# Minibinder designs against ApaG

The target was ApaG, a protein from Gammaproteobacteria annotated as a Co2+/Mg2+ efflux protein. The site was a patch of β-strands and an adjoining loop, with hydrophobic side chains among polar and charged ones.

Target sequence: MNIEAYVDISVKVEYLGVEERGRLFQHAFAYKIRITNFSTHNIQLLDRHWWIFDSDGKLTEVSGEGVVGQTPTFAPNQDFEYTSWALIDTHIGTMKGEFGFIDLETDTRFVVQIPEFTLAHPGVLQ

Starting minibinder, 86 residues: RRSFKELRERLGKIPGIKAAPAPEDEEGEAALDEAKEIVISGLLEEGNKSVGLLRKVLSMTFDQLFDLVESSKSAEEIREYLERLP

Co-folded model of the target and the binder:
């Protein structure tokens, strides 16, 4: 079974603001993730890996166990929501990532891709 | 005696903060970064969407973060504590 096709991920991004530190600017974004298990199996989120790109081509990688200190278990049709944040040196950038899961019914691991999304100040898009 | 285990336990008692117990051997900058992420996520989830609050938490040492968490009984008290910092 292609179980990863039955895990839905949605992302909402919000610009938090900018801090000027001398000639440098650091832009902060909140992102809210909703994960929904549409499979018929119980699954557990184990880890995440993020690739964060700013518009100057700088790549930042972030990885670790769980999300916001948790490794939630999902029954069929259960969801989990959390909010986290990213800092980039430019007013526009992108993120993409992966969630690592375990299928608790088969004891096998799988990965769900998080499609690339934009980090942008609303004013940049005008 | 202050430890990351105790910090995570105190965080787990704050309404609106989602924190699992820390592993016994979790230490160092990674453990501090994880605790900061938990606090910031909680603030954002309560609607506190200020880059200033985020930056204040990110700049904290372990002892400063522990002081914040120890003195606070809610995400609102955390926000108020941070707003009083210079």
């Amino acid at each position: 079974m292609n179980i990863e096709a039955y895990v839905d991920i949605s992302v909402k991004v919000e610009y938090l603001g900018v801090e000027e530190r001398g000639r440098l600017f650091q832009h902060a974004f909140a992102y809210k993730i909703r994960i929904t298990n549409f499979s018929t199996h119980n699954i557990q989120l184990l880890d995440r890996h993020w690739w964060i790109f700013d518009s100057d081509g700088k790549l930042t990688e972030v990885s670790g166990e769980g999300v916001v200190g948790q490794t939630p278990t999902f029954a069929p049709n259960q969801d989990f929501e959390y909010t986290s944040w990213a800092l980039i040196d430019t007013h526009i950038g992108t993120m993409k990532g992966e969630f690592g899961f375990i299928d608790l019914e088969t004891d096998t691991r799988f990965v769900v891709q998080i499609p690339e999304f934009t980090l942008a100040h609303p004013g940049v898009l005008q | 005696r202050r430890s990351f285990k105790e910090l995570r336990e105190r965080l787990g008692k704050i309404p609106g903060i989602k924190a699992a117990p820390a592993p016994e051997d979790e230490e160092g900058e990674a453990a501090l970064d994880e605790a900061k992420e938990i606090v910031i996520s909680g603030l954002l989830e309560e609607g506190n969407k200020s880059v200033g609050l985020l930056r204040k938490v990110l700049s904290m040492t372990f002892d400063q973060l522990f002081d914040l968490v120890e003195s606070s009984k809610s995400a609102e008290e955390i926000r108020e504590y941070l707003e009083r910092l210079p």

The binder's helix 2 ran from the target's V68 and G69 loop across strand residues T83 to W85, while helix 3 lay against target G17, E19, A28, W85 and L87. All structures were models, and every effect on binding was predicted by scoring them rather than measured. Each design made replacements in the current lead, initially the starting binder.

## 1. I38M+L44S

With I38M+L44S, predicted affinity fell sharply. In binder helix 2, I38 had rested on target G69, and L44 had nestled among target L16, A30, T83 and W85. The variant had no reliable pose. Small, polar serine probably could not fill leucine's largely hydrophobic seat, though methionine may have contributed.

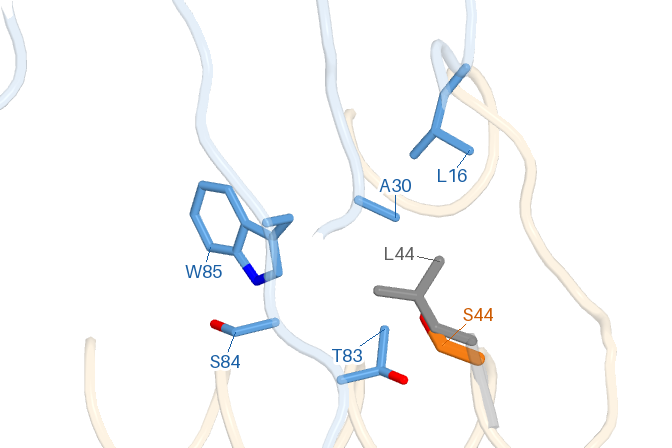
L44S beside target L16, A30, T83 and W85, with the old side chain gray, the new one orange and target residues blue. Each close-up shows one of several predicted models, with close polar atoms joined by dashes; the text counts only contacts that most of the models share.

## 2. E37Y+L44T

E37Y+L44T scored far below the current lead. Binder E37, in helix 2, had formed a salt bridge with target R48, hydrogen-bonded to S84 and leaned on V68. Tyrosine lacks the charge for that bridge, and threonine is shorter and more polar than leucine. Either could explain why the model found no dependable placement.

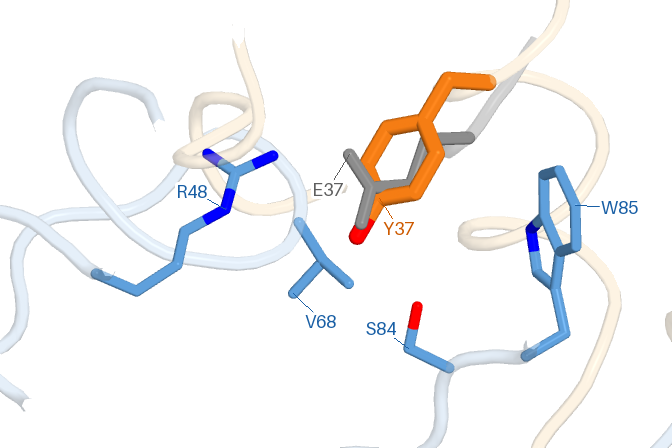
E37Y, laid onto the earlier design's pose, near target R48, V68, S84 and W85.

## 3. S41L+L44F

Predicted affinity dropped steeply for S41L+L44F. Binder S41, in helix 2, had sat against target V68 and hydrogen-bonded to the T83 backbone. Leucine has no hydroxyl to offer there, and phenylalanine is bulkier than the leucine it replaced at 44. Crowding was plausible, but the pose was too uncertain to show it.

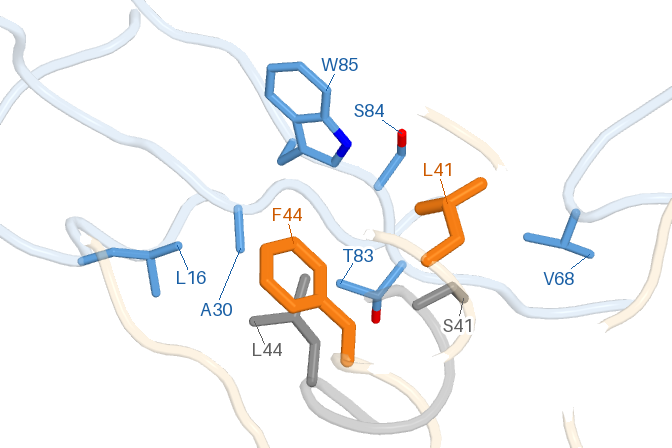
S41L and L44F with target L16, A30, V68, T83, S84 and W85.

## 4. K18N+L44N

K18N+L44N scored well below the current lead, and the binder shifted. In a binder loop, K18's hydrogen bond to the target E81 backbone gave way to N18 touching Q70. Binder N44 made no lasting contact, consistent with an amide suiting leucine's seat poorly. Binder E37 also lost its bridge to target R48, and binder E45 its backbone bond and packing with target T83.

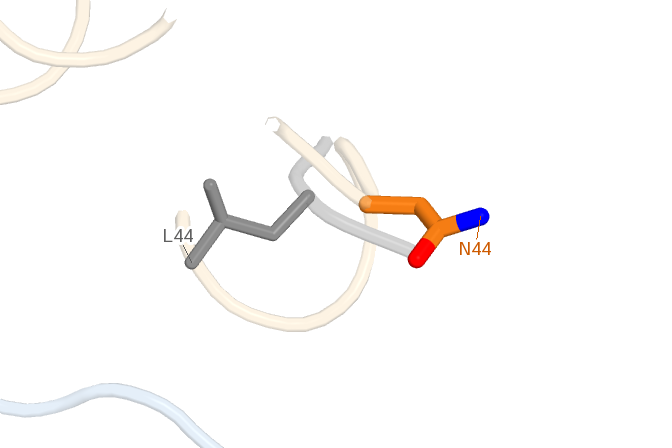
L44N, with the old binder laid onto the new pose and no target residue near enough to draw.

## 5. K49M+R55I

Predicted affinity rose with K49M+R55I. Binder loop residue K49 had touched target L16 and formed a salt bridge with E14, whereas methionine only grazed L16. In helix 3, I55 kept R55's packing on target E19 but gave up the salt bridge to it and a hydrogen bond to Q26. It also removed a positive charge near target R21, and that relief may have helped offset the lost bridges. Binder L44 gained contact with target S84. Both replacements were carried into the new lead.

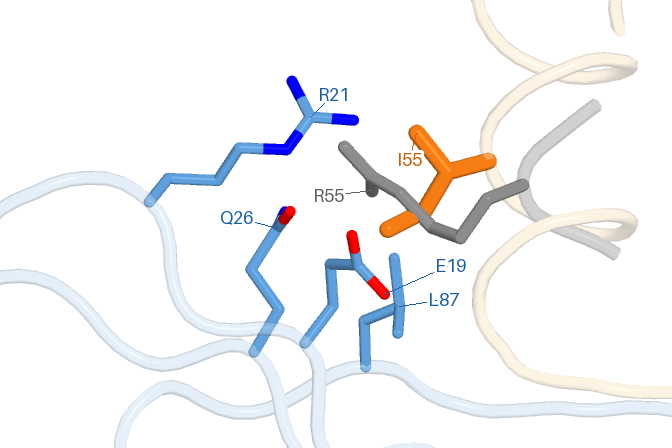
R55I near target E19, R21, Q26 and L87.

## 6. L54Y+L58E

L54Y+L58E lowered predicted affinity greatly, leaving no trustworthy pose. Both binder leucines, in helix 3, had covered target W85, and L54 also reached L87. A larger phenol and a charged carboxylate probably matched this nonpolar surface badly.

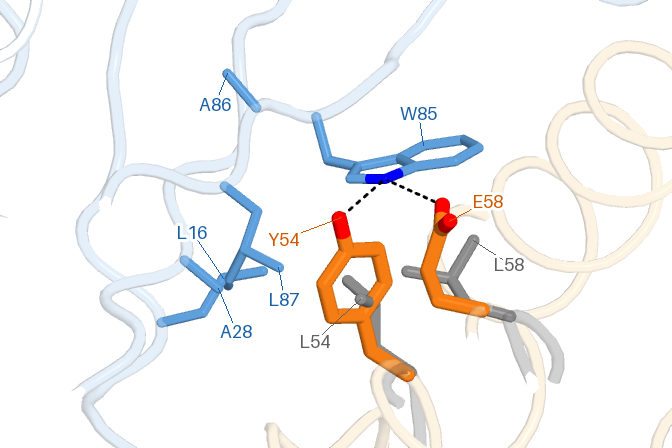
L54Y and L58E near target L16, A28, W85 and L87.

## 7. L44I+L58Y

L44I+L58Y scored below the current lead. Binder I44 kept leucine's contacts with target L16, A30, T83 and W85 but not S84, and binder S41 lost touch with target V68. Binder Y58 still lay on target W85. Isoleucine branches closer to the backbone and may have seated helix 2 less snugly, though tyrosine's share was unknown.

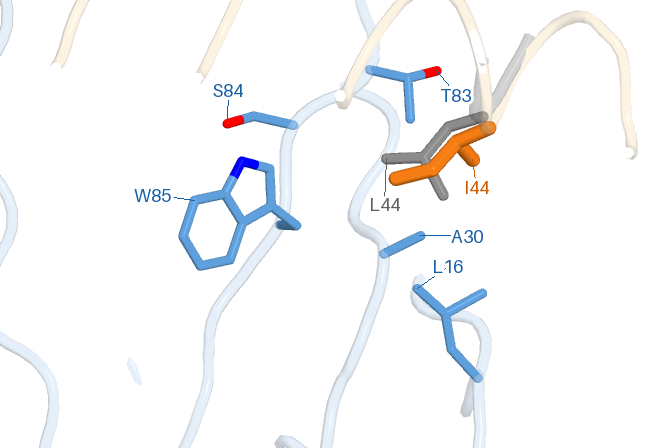
L44I among target L16, A30, T83, S84 and W85.

## 8. S41P+V51I

A large fall in predicted affinity followed S41P+V51I. Binder I51, in helix 3, touched target G17, V18, E19 and A28 just as valine had. Binder P41 stayed on target V68 but lost the hydrogen bond to the T83 backbone. Binder E34, E37 and L44 also lost packing on target G69, V68 and S84, respectively, suggesting that proline had distorted helix 2.

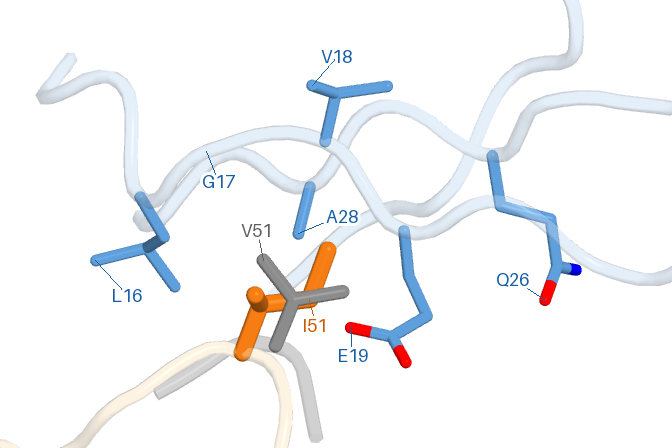
V51I beside target L16, G17, V18, E19, Q26 and A28.

## 9. L54V+F66Y

Predicted affinity fell with L54V+F66Y. The shorter binder V54 still met target W85 but no longer reached L87. Binder position 66, in helix 4, had no consistent target contact before or after. Lost hydrophobic reach was the simpler explanation, although tyrosine could have affected the binder's fold.

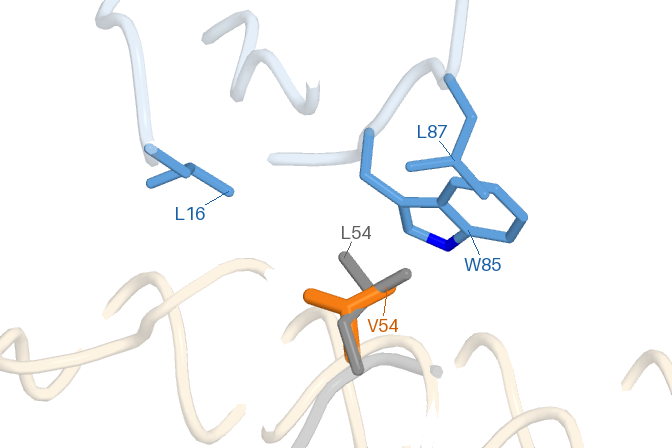
L54V near target L16, W85 and L87.

## 10. E34W+L58M

E34W+L58M scored far below the current lead. In that lead, binder E34 of helix 2 had bridged to target R48 and hydrogen-bonded to the G69 backbone; tryptophan kept only the packing on G69. Binder M58 remained on target W85. Nearby, binder E37 traded its bond to target S84 for one to the V68 backbone, and binder R8 lost its bond to target G69. This disturbed polar network probably outweighed the added contacts.

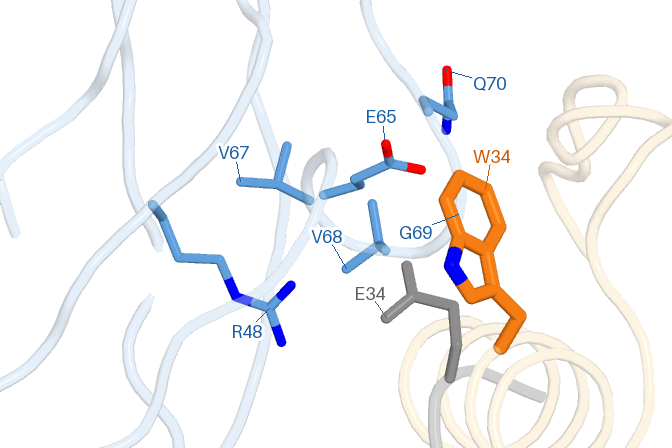
E34W beside target R48, E65, V68, G69 and Q70.

## 11. P23G+V51A

P23G+V51A scored above the current lead. Binder A51 kept valine's packing on target G17 and V18, lost E19 and A28, and gained a backbone-to-backbone hydrogen bond with L16. The smaller side chain may have let the main chains approach. Binder loop residue P23 had only brushed target E65, and glycine made no lasting contact, though its flexibility could have mattered. Binder L44 lost contact with target W85. Both replacements were carried forward.

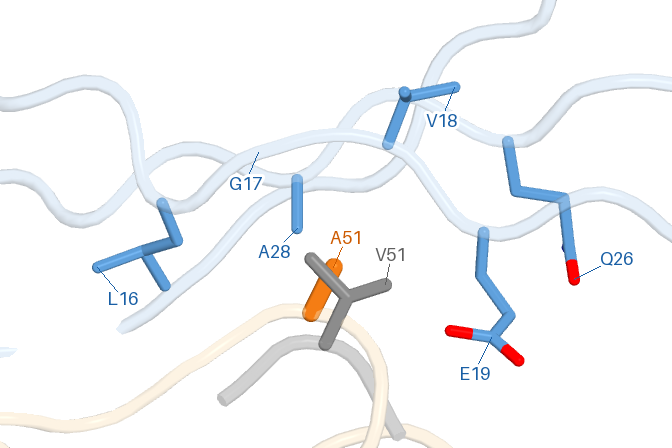
V51A against target L16, G17, V18, E19, Q26 and A28.

## 12. E37Q+S50V

Predicted affinity fell heavily with E37Q+S50V. Binder Q37 reduced the salt bridge with target R48 to a hydrogen bond and lost V68 and S84. Binder loop position 50 only skimmed target L16 as either serine or valine. Because glutamine resembles glutamate in size, the result suggested that charge mattered, though the valine was not tested separately.

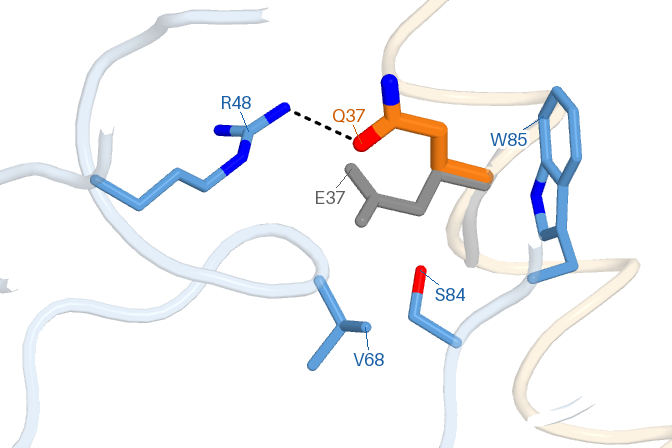
E37Q near target R48, V68, S84 and W85.

## 13. E37R+I38D

E37R+I38D also scored far below the current lead. Binder R37 touched target W85, but put a positive charge beside R48 in place of the salt bridge, which was probably repulsive. Binder D38, like the isoleucine before it, scarcely met target V68 and G69, and binder E34 lost its packing on that loop.

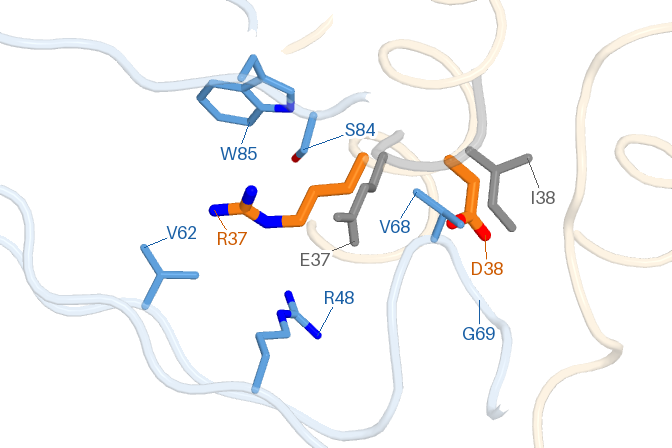
E37R and I38D near target R48, V68, G69, S84 and W85.

## 14. L44H+E45R

For L44H+E45R, predicted affinity dropped sharply. Binder H44 hydrogen-bonded to target E14 and stayed on A30 and T83, but left L16 and S84. Binder E45, in helix 2, had packed on target T83 and hydrogen-bonded to both its side chain and backbone; arginine kept none of this. Histidine's new bond apparently could not compensate.

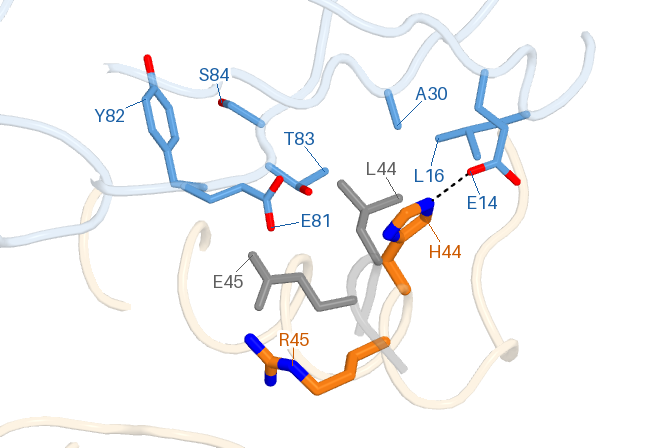
L44H and E45R near target E14, L16, A30, T83 and S84.

## 15. I40V+A51R

I40V+A51R scored well below the current lead. Binder V40, in helix 2, still touched target W85. Binder R51 gained a salt bridge with target E19 and hydrogen bonds to the V18 and Q26 backbones, but lost alanine's main-chain bond with L16. Binder E34, E45 and L54 lost packing on target G69, T83 and L87, respectively. Accommodating arginine may have loosened the wider interface despite these local gains.

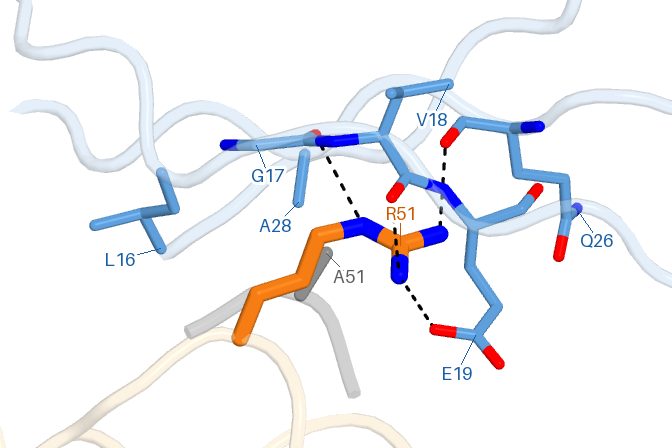
A51R among target L16, G17, V18, E19, Q26 and A28.

## 16. E37D+E45A

Predicted affinity fell with E37D+E45A. Binder D37 kept its charge but hydrogen-bonded to target W85 instead of engaging R48, V68 and S84, probably because aspartate is shorter. Binder A45 lost all of glutamate's contacts with target T83. Either loss could have accounted for the decline.

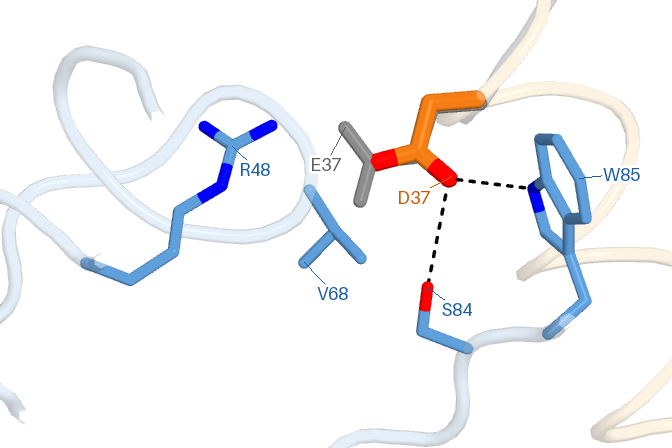
E37D near target R48, V68, S84 and W85.

## 17. I40W+S41D

I40W+S41D brought a steep drop in predicted affinity. Binder W40 spread beyond target W85 onto L16 and S84, while binder D41 kept serine's contacts with target V68 and the T83 backbone. Binder L44, however, came away from target L16 and A30. The indole may have crowded it out, and holding aspartate's charge in the interface may also have been costly.

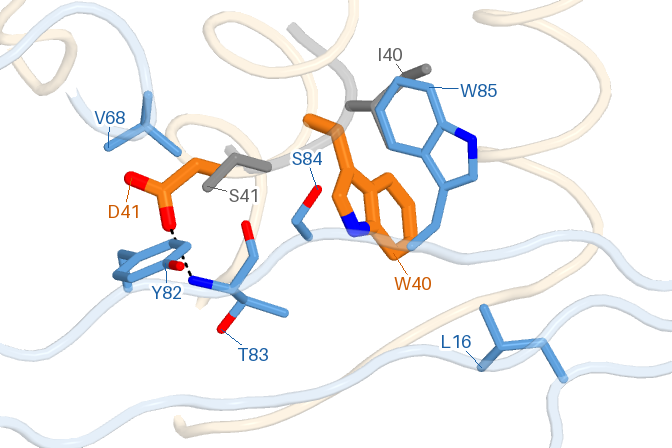
I40W and S41D near target L16, V68, T83, S84 and W85.

## 18. A51P+G52A

A51P+G52A scored about level with the current lead and was not carried forward. Binder P51, lacking an amide hydrogen, lost the backbone bond with target L16 but added packing on L16, E19 and A28, perhaps an even trade. Proline is often tolerated at the start of a helix. Next to it in binder helix 3, A52 only grazed target E19, as glycine had.

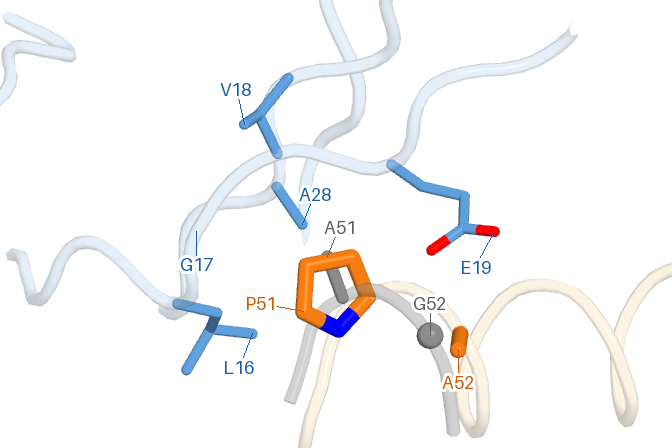
A51P and G52A beside target L16, G17, V18, E19 and A28.

## 19. E45L+G52A

E45L+G52A scored below the current lead. Binder L45 could not make glutamate's hydrogen bonds with target T83 and hardly touched it. Binder A52 again only brushed target E19. Since G52A had also appeared in the preceding, neutral design, the lost T83 bonds were the likelier cause.

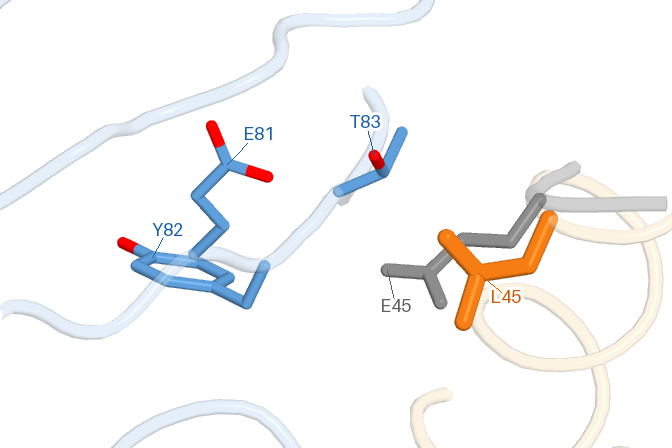
E45L near target E81, Y82 and T83.

## What the predictions favored

Design 11 was the best overall, carrying P23G+K49M+V51A+R55I. It had a confidently modelled interface and higher predicted affinity than the starting binder.

Final sequence: RRSFKELRERLGKIPGIKAAPAGEDEEGEAALDEAKEIVISGLLEEGNMSAGLLIKVLSMTFDQLFDLVESSKSAEEIREYLERLP

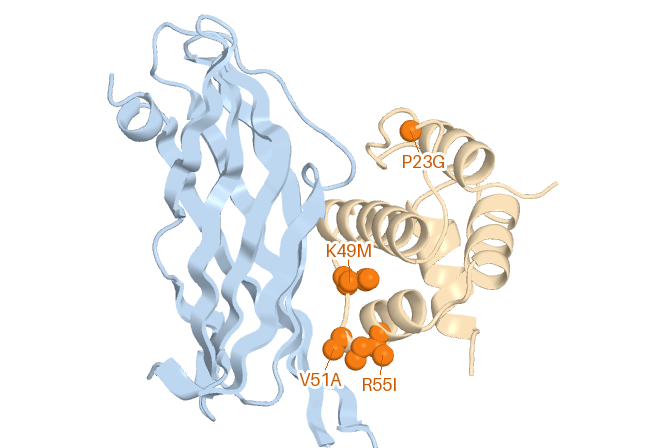
The whole final complex, with the target pale blue, the binder pale orange and side chains that differ from the start as orange spheres.

Because replacements came in pairs, preferences at single positions remained inferences. On binder helix 2, the predictions favored leucine at 44, seated among target L16, A30, T83 and S84; every design with a polar, aromatic or differently branched substitute scored lower. They also favored glutamate at 37, with the charge and reach for target R48 and S84, and glutamate at 34 beside target G69. Serine at 41 and glutamate at 45 supplied hydrogen bonds to target T83.

Target W85 was best covered by aliphatic side chains: binder I40, L54 and L58, with L54 extending to target L87. Binder position 51, against target G17 and V18, suited a compact residue, alanine or proline. Methionine at binder 49 and isoleucine at 55 were together preferred to lysine and arginine, despite the lost salt bridges.

The predictions argued against positive charge facing target R48, proline within helix 2, stripping the hydrogen bonds to target T83, and bulky residues at binder 40 or 51 that gained local contacts while others slipped away.